# Fitting a minibinder to a Vibrio YagK/YfjJ protein

Let's begin with a phenylalanine. It sat in a loop far along the target's chain, yet belonged to the same site as residues from the very beginning. That target was a YagK/YfjJ domain-containing protein from Vibrio, and its partner was a 75-residue minibinder. Every structure and every verdict on binding here was computed, and none was measured.

The target sequence: MDSLITMHPTHKNVAYVNYKKQQQPIFFYESGIYIDILLSAFEQLDSLFSYYSKVTVVFLQLHQPSYSDSNKLISLLCQRLIKKIKKRYNCTRVAYSWVREEGEHGNNLHYHMAIMVNGSLCKSGYHINKDTDKIWRSLGSSHSYTWTVKRNTYRLQREGKDHLIRAARMRISYAAKKATKDFKQKRKFGCSQIKPRYADTIP

The starting binder: MRLLIEVDKKGNTRLTPQDKDLSGLVGLKIIKFSNGDLIAEYKDQEVFIIKKSADYWNAIIEVKDGKLKLIKQEN

Folding the sequences together gives this model.
């Protein structure tokens, strides 16, 4: 039995989630937090670290100018983007997570996405940013677009510089927002299901 | 300051502050048991158990004047 979440003793917009016996800082705002969605995204990053010593994480924001109950477009984006990343970087595993956010008046959608790739093969977010925007615009209406904010790319290592992993996890938590009308349904997020490598393989 | 806790039938948990000033939640801790019950602690001093009442349920808890209180629980 481990704590689920502990609010920071003095800082109102920070909480700690217990993740693999570590207290991971996360953002906590008025919009609240989905704990299990957050942990699922953390697990995908760790799954990649079970295969690779370096992981590049790229954060993306996508705008859909029309409302839909469906997440079909973001699912199609993920499918096409992953295929293109695998071809461009000659890699076999791409992890992702996205969180759905409805616009203020319920007439548009935003998606906050993290893309995770073998960092020895992909050392920059440049092509991922361009490919995402191109695919997203082609799938949506004429007003669909993406944003790239400063420092949207994190170059992480399994060994050393642990503060960067904590920062990337904290950035993942910032994307989590109260999004949809129905808590009972999991229309609020998508996540890859890459299984971790078992380390004790003796050929 | 009040906090809404929502738990679905798979045990997925959402926490939503019910007030704009989150300073009242500072020091609050939520612990989940494997049976789905929750424990709420406030600055390691106040403890009470929120028992799972259904597959889907929610609860509102309040931190006020150094005390932790269960306001409402629904299923």

Our phenylalanine was the target's Phe183, and the binder's first two strands reached it. The second strand also made backbone hydrogen bonds with target Ile33 and Ile35, while the third paired with the target's Leu4 to His8. A script chose the replacements, always applying them to the running best.

## Trial 1: D8F/R14I/I31Y

Binder Asp8, on the first strand, touched target Phe183. Arg14, on the second, met Phe183 and hydrogen-bonded to Tyr34, while Ile31, on the third, lay against Met1 and Ser3. In silico, D8F/R14I/I31Y sharply lowered affinity. No reliable complex emerged, and no single replacement could be blamed.

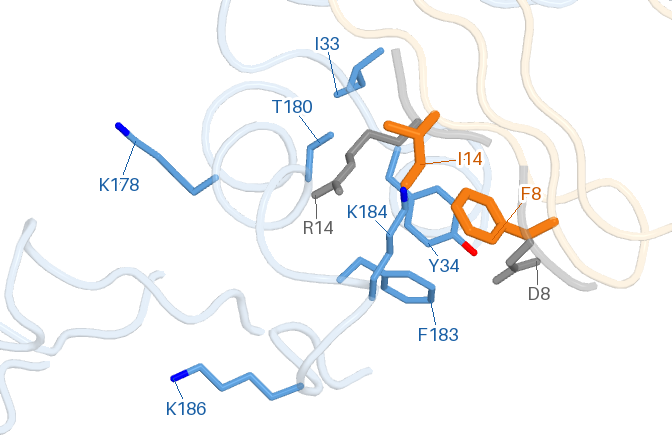
R14I and D8F near target Tyr34 and Phe183, with old side chains gray, new ones orange and target residues blue. These views use one predicted model apiece and draw its polar contacts as dashes; the text goes by what most predictions agree on, which may be fewer bonds.

## Trial 2: P17K

Binder Pro17, on the second strand, rested against target Phe28 and Glu30. Compared with the running best, P17K was predicted to bind less well. The lysine kept those neighbors, added Tyr29 and hydrogen-bonded to the backbone of Lys12 and Phe28. Binder Leu3 and Leu15 also gained Phe28, but Leu22 lost Phe28, Tyr29 and Glu30. The long side chain probably displaced a leucine worth more than the new contacts.

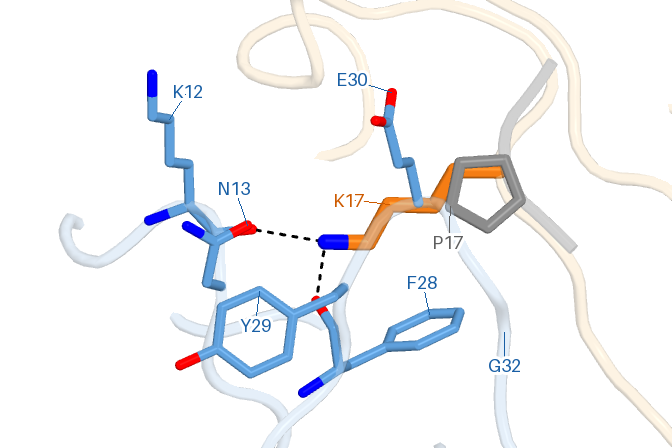
P17K beside target Lys12, Phe28, Tyr29 and Glu30.

## Trial 3: E6F/D19K/I31W

Binder Glu6, on the first strand, touched target Phe183, loop residue Asp19 grazed Glu30, and Ile31 met Met1 and Ser3. Our model suggested that E6F/D19K/I31W severely hindered recognition. It could not place the binder with confidence, leaving no contacts to explain why.

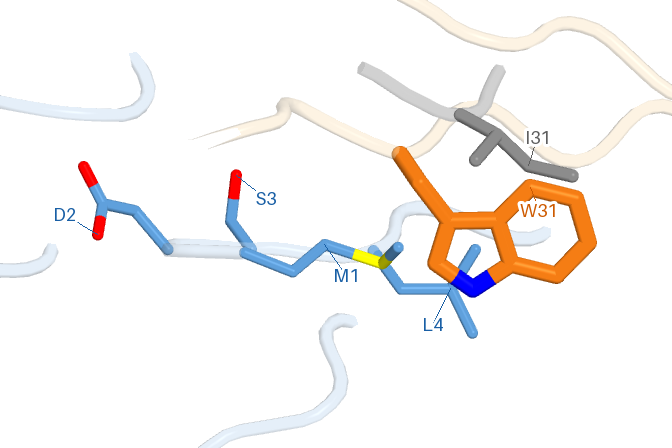
I31W near target Met1, Asp2 and Ser3.

## Trial 4: P17R/K32V/F33W

Along with Pro17, which faced target Phe28 and Glu30, this trial changed the third strand's Lys32 and Phe33, which touched target Leu4 and Met1 respectively. P17R/K32V/F33W greatly reduced computed affinity and gave no dependable pose. Arginine may have crowded Leu22 as lysine seemed to, but it was never tested alone.

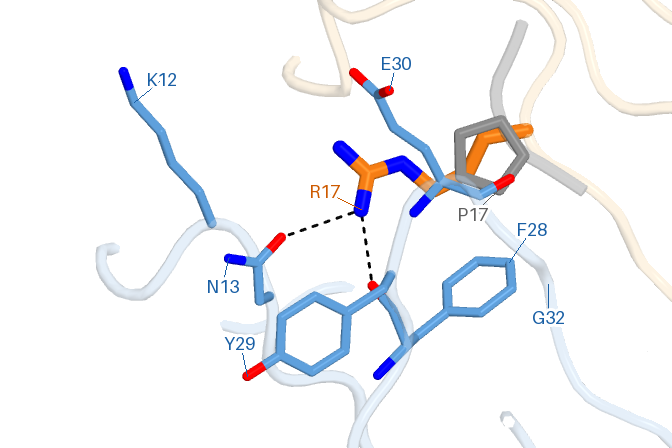
P17R near target Phe28, Tyr29 and Glu30.

## Trial 5: V26Q

Binder Val26, in the loop before the third strand, sat against target Pro9, Thr10 and Lys12. V26Q came out far ahead of the running best in predicted binding and was carried forward. Glutamine kept those contacts and hydrogen-bonded to the Thr10 backbone. Next door, binder Gly27 gained a backbone bond with target Met7, although Lys32 lost Leu4. An amide can satisfy exposed backbone where valine cannot, and this likely anchored the end of the strand pairing.

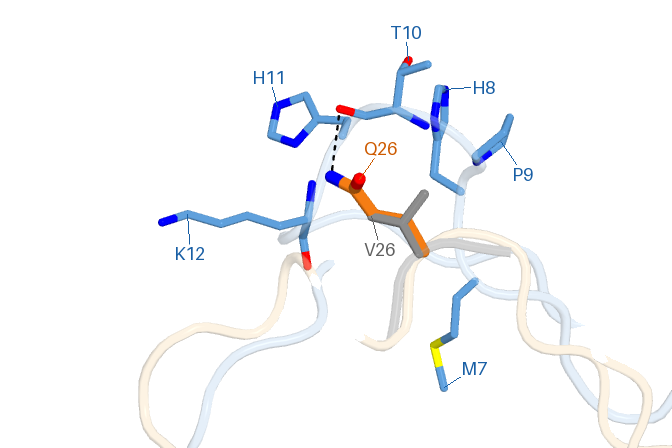
V26Q beside target Pro9, Thr10 and Lys12.

## Trial 6: K29L

Binder Lys29, on the third strand, lay against target Ser3. Our model suggested that K29L badly weakened recognition, and it found no convincing complex. Perhaps a flexible, charged side chain suited this polar surface better than a branched hydrocarbon, though the contacts did not settle it.

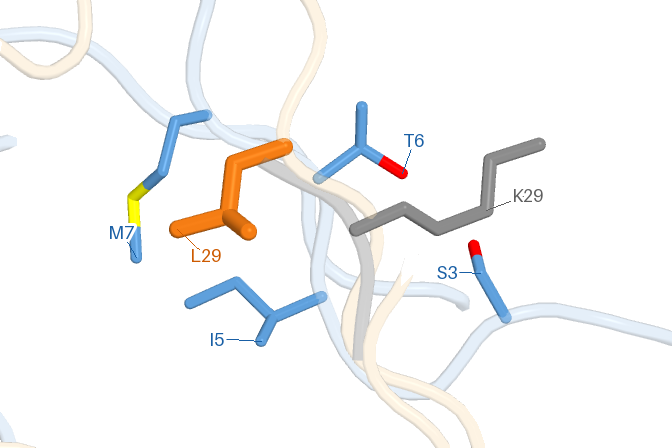
K29L, laid onto the earlier design's pose, near target Ser3 and Thr6.

## Trial 7: R14I

In the running best, binder Arg14 leaned on target Tyr34 and Phe183. In silico, R14I left affinity about the same, and it was not kept. Isoleucine touched both rings too, suggesting that nonpolar contact mattered more here than arginine's charge.

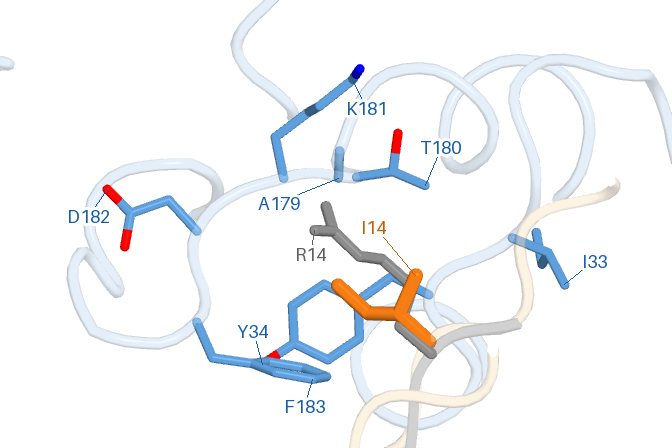
R14I beside target Tyr34 and Phe183.

## Trial 8: G27Y/K29L/I31K

All of these lay on the binder's third strand. Gly27 made backbone bonds with target Met7 and His8, Lys29 touched Ser3, and Ile31 touched Met1 and Ser3. Against the running best, G27Y/K29L/I31K was predicted to be far worse, with no trustworthy pose. K29L had done as much alone, so we learned little about its companions.

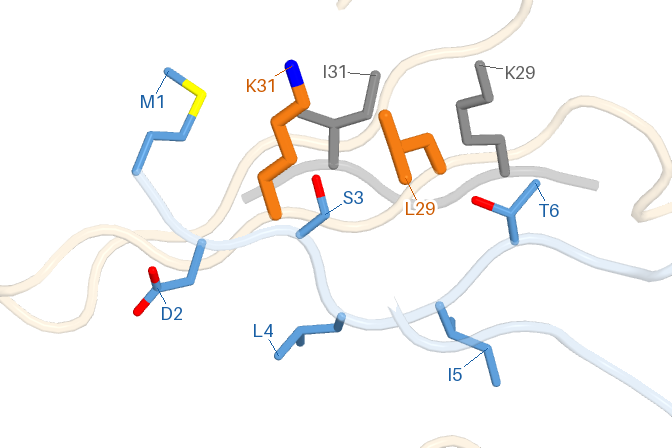
I31K and K29L along target Met1 to Thr6.

## Trial 9: L3Q/L15W/L28H

Binder Leu3, on the first strand, only brushed target Phe28. Leu15, on the second, nestled against Ile5 and Ile35 and bonded to the Ile33 backbone, while Leu28, on the third, paired with Met7. Our model suggested that L3Q/L15W/L28H strongly impaired recognition, leaving the binder's position uncertain. Tryptophan may have been too bulky, or the polar replacements may have loosened the binder's fold.

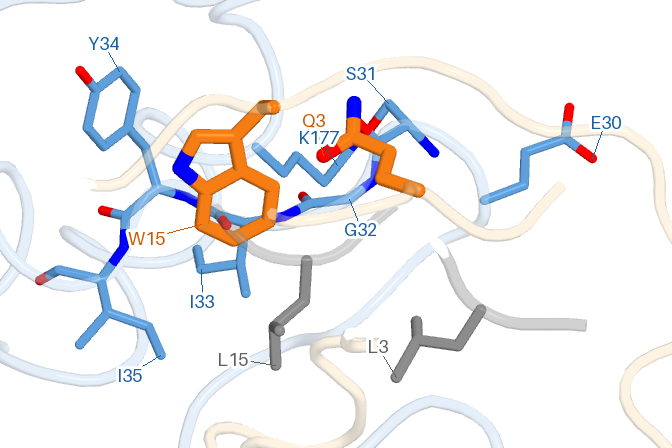
L15W and L3Q, laid onto the earlier design's pose, near target Glu30, Ile33 and Ile35.

## Trial 10: L3N/D8F/L22V

Binder Leu3 skimmed target Phe28, Asp8 touched Phe183, and loop residue Leu22 covered Phe28, Tyr29 and Glu30. L3N/D8F/L22V cut computed affinity steeply, and no credible complex formed. Valine's shorter reach might have uncovered that aromatic patch, but D8F also recurred from trial 1, so the cause stayed open.

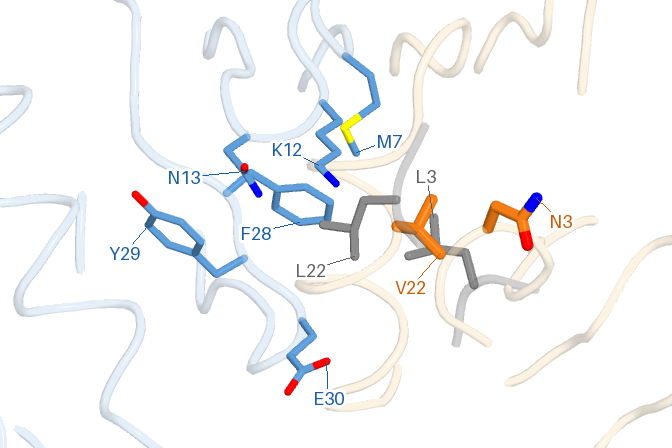
L22V and L3N, laid onto the earlier design's pose, near target Phe28, Tyr29 and Glu30.

## Trial 11: N12R

Binder Asn12, on the second strand, touched Asp36 in a target helix. N12R was predicted to be roughly equivalent to the running best and was set aside. Arginine contacted Asp36 and Tyr34 but formed no salt bridge, which may be why an apparently complementary charge brought no gain.

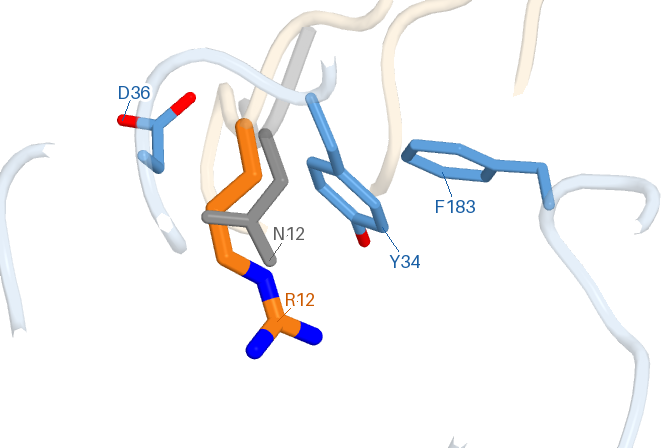
N12R beside target Tyr34 and Asp36.

## Trial 12: N12L/R14E/I31Y

Here binder Asn12 faced target Asp36, Arg14 lay on Tyr34 and Phe183, and Ile31 met Met1 and Ser3. Our model suggested that N12L/R14E/I31Y enhanced recognition, and this became the running best.

Leu12 settled among target Leu4, Ile5 and Ile35, a natural home for a hydrocarbon. Glu14 kept Tyr34 and formed a salt bridge with Lys178, while Tyr31 added Asp2 to its predecessor's contacts. Binder Thr16 hydrogen-bonded to Lys178, and Thr13 gave up Leu4 while pairing with the Asp36 backbone. Meanwhile, binder positions 6, 8 and 14 all let go of Phe183. The interface seemed to have traded that ring for charge pairing and nonpolar burial, although the credit belonged to the set as a whole.

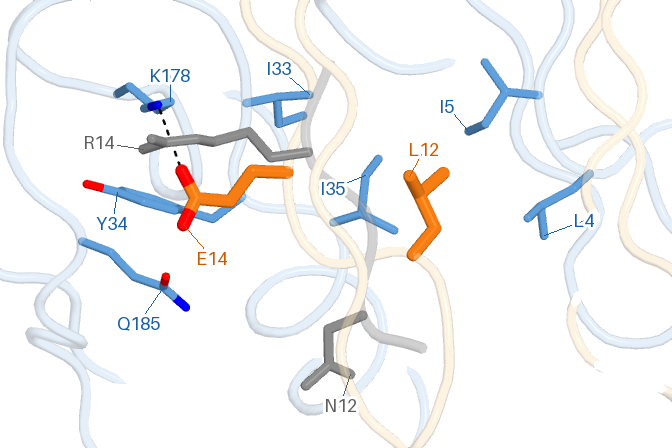
R14E and N12L among target Leu4, Ile5, Tyr34, Ile35 and Lys178.

## Trial 13: D8F

Binder Asp8 now had no persistent contact with the target. In silico, D8F lowered affinity markedly. The new ring reached target Phe183, but binder Leu12 slipped from Leu4 and Ile35 toward Asp36, and Thr13 lost its backbone pairing with Asp36 while resuming its earlier contacts. Regaining Phe183 apparently disturbed a more valuable arrangement. Both earlier variants carrying D8F had also fared badly, before Leu12 existed, so that may not have been its only cost.

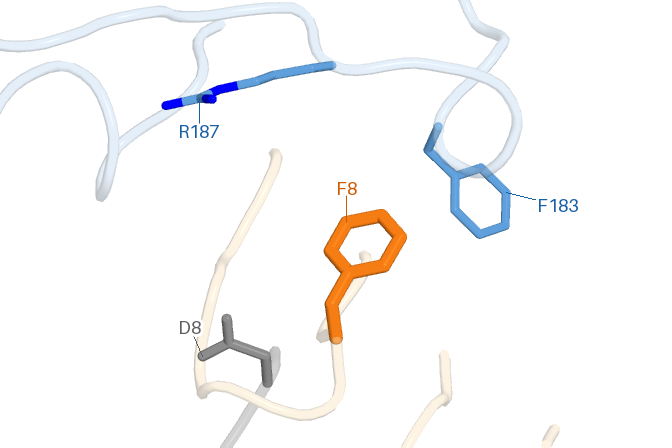
D8F near target Phe183 and Arg187.

## Trial 14: E14I

Binder Glu14 rested on target Tyr34 and formed the salt bridge with Lys178. Relative to the running best, E14I was predicted to bind far worse, and no reliable pose remained. Yet isoleucine had been harmless here in trial 7. The likely difference was context: once the interface had shifted from Phe183 toward Lys178, it appeared to depend on the carboxylate.

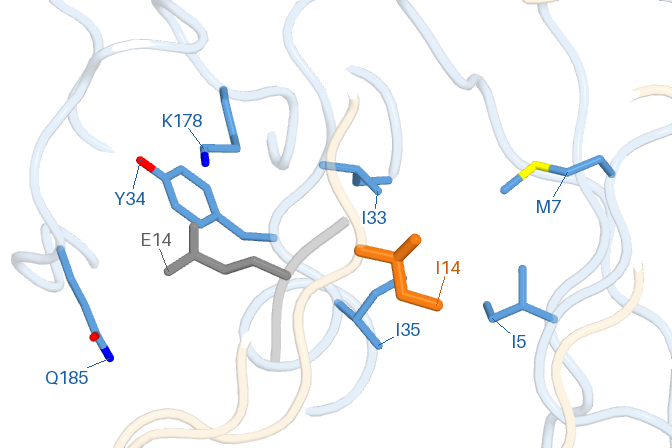
E14I, laid onto the earlier design's pose, near target Tyr34 and Lys178.

## Trial 15: E41R

Binder Glu41, on the fourth strand, made no lasting contact with the target. Our model suggested that E41R improved recognition, and it was kept. Arginine made no steady contact either, though binder Gly27 regained a backbone bond with target His8. The effect was presumably indirect, and the contacts did not explain it.

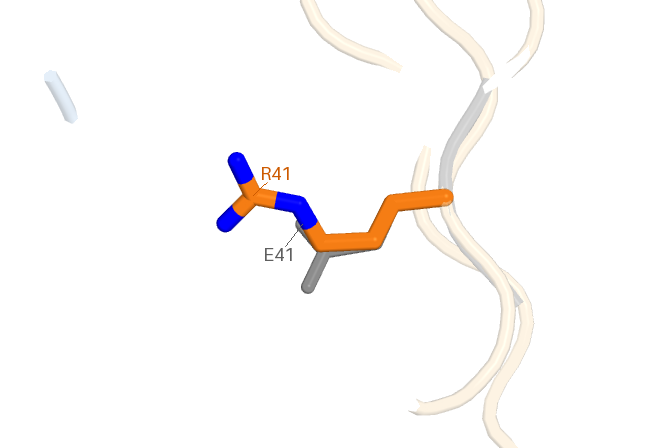
E41R, with no target residue close enough to be drawn.

## The resulting design

The overall best carried N12L/R14E/V26Q/I31Y/E41R. It had a confidently modelled interface and was predicted to bind far better than the starting design.

Its sequence: MRLLIEVDKKGLTELTPQDKDLSGLQGLKIYKFSNGDLIARYKDQEVFIIKKSADYWNAIIEVKDGKLKLIKQEN

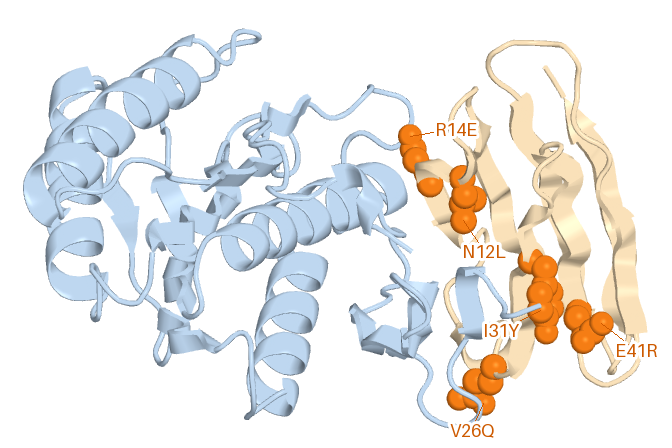
The whole final complex, with the target pale blue, the binder pale orange and side chains that differ from the start as orange spheres.

## What this target wanted

So what should you take away? The predictions favored backbone pairing along two stretches: binder positions 13 and 15 with target Ile33, Ile35 and Asp36, and positions 27, 28 and 30 with target Leu4 to His8.

Around that frame, they favored leucines at binder 12 and 15 against target Ile5 and Ile35, and Pro17 with Leu22 over the Phe28 loop. At 26, glutamine's reach to the Thr10 backbone gave the largest gain from a single replacement. Target Lys178 ended up held by binder Glu6, Glu14 and Thr16, and in that arrangement the acid at 14 appeared crucial. Lys29 suited the surface by target Ser3, and Tyr31 and Phe33 covered Met1, though neither ring was tested alone. Arginine was preferred at 41 for unclear reasons.

The predictions argued against lysine at binder 17, leucine at 29 and isoleucine at 14 once the salt bridge had formed. They also disfavored phenylalanine at 8, even though Asp8 ended up near the like charge of target Asp36. Our opening residue, Phe183, looked inviting, but the best modelled binder did without it.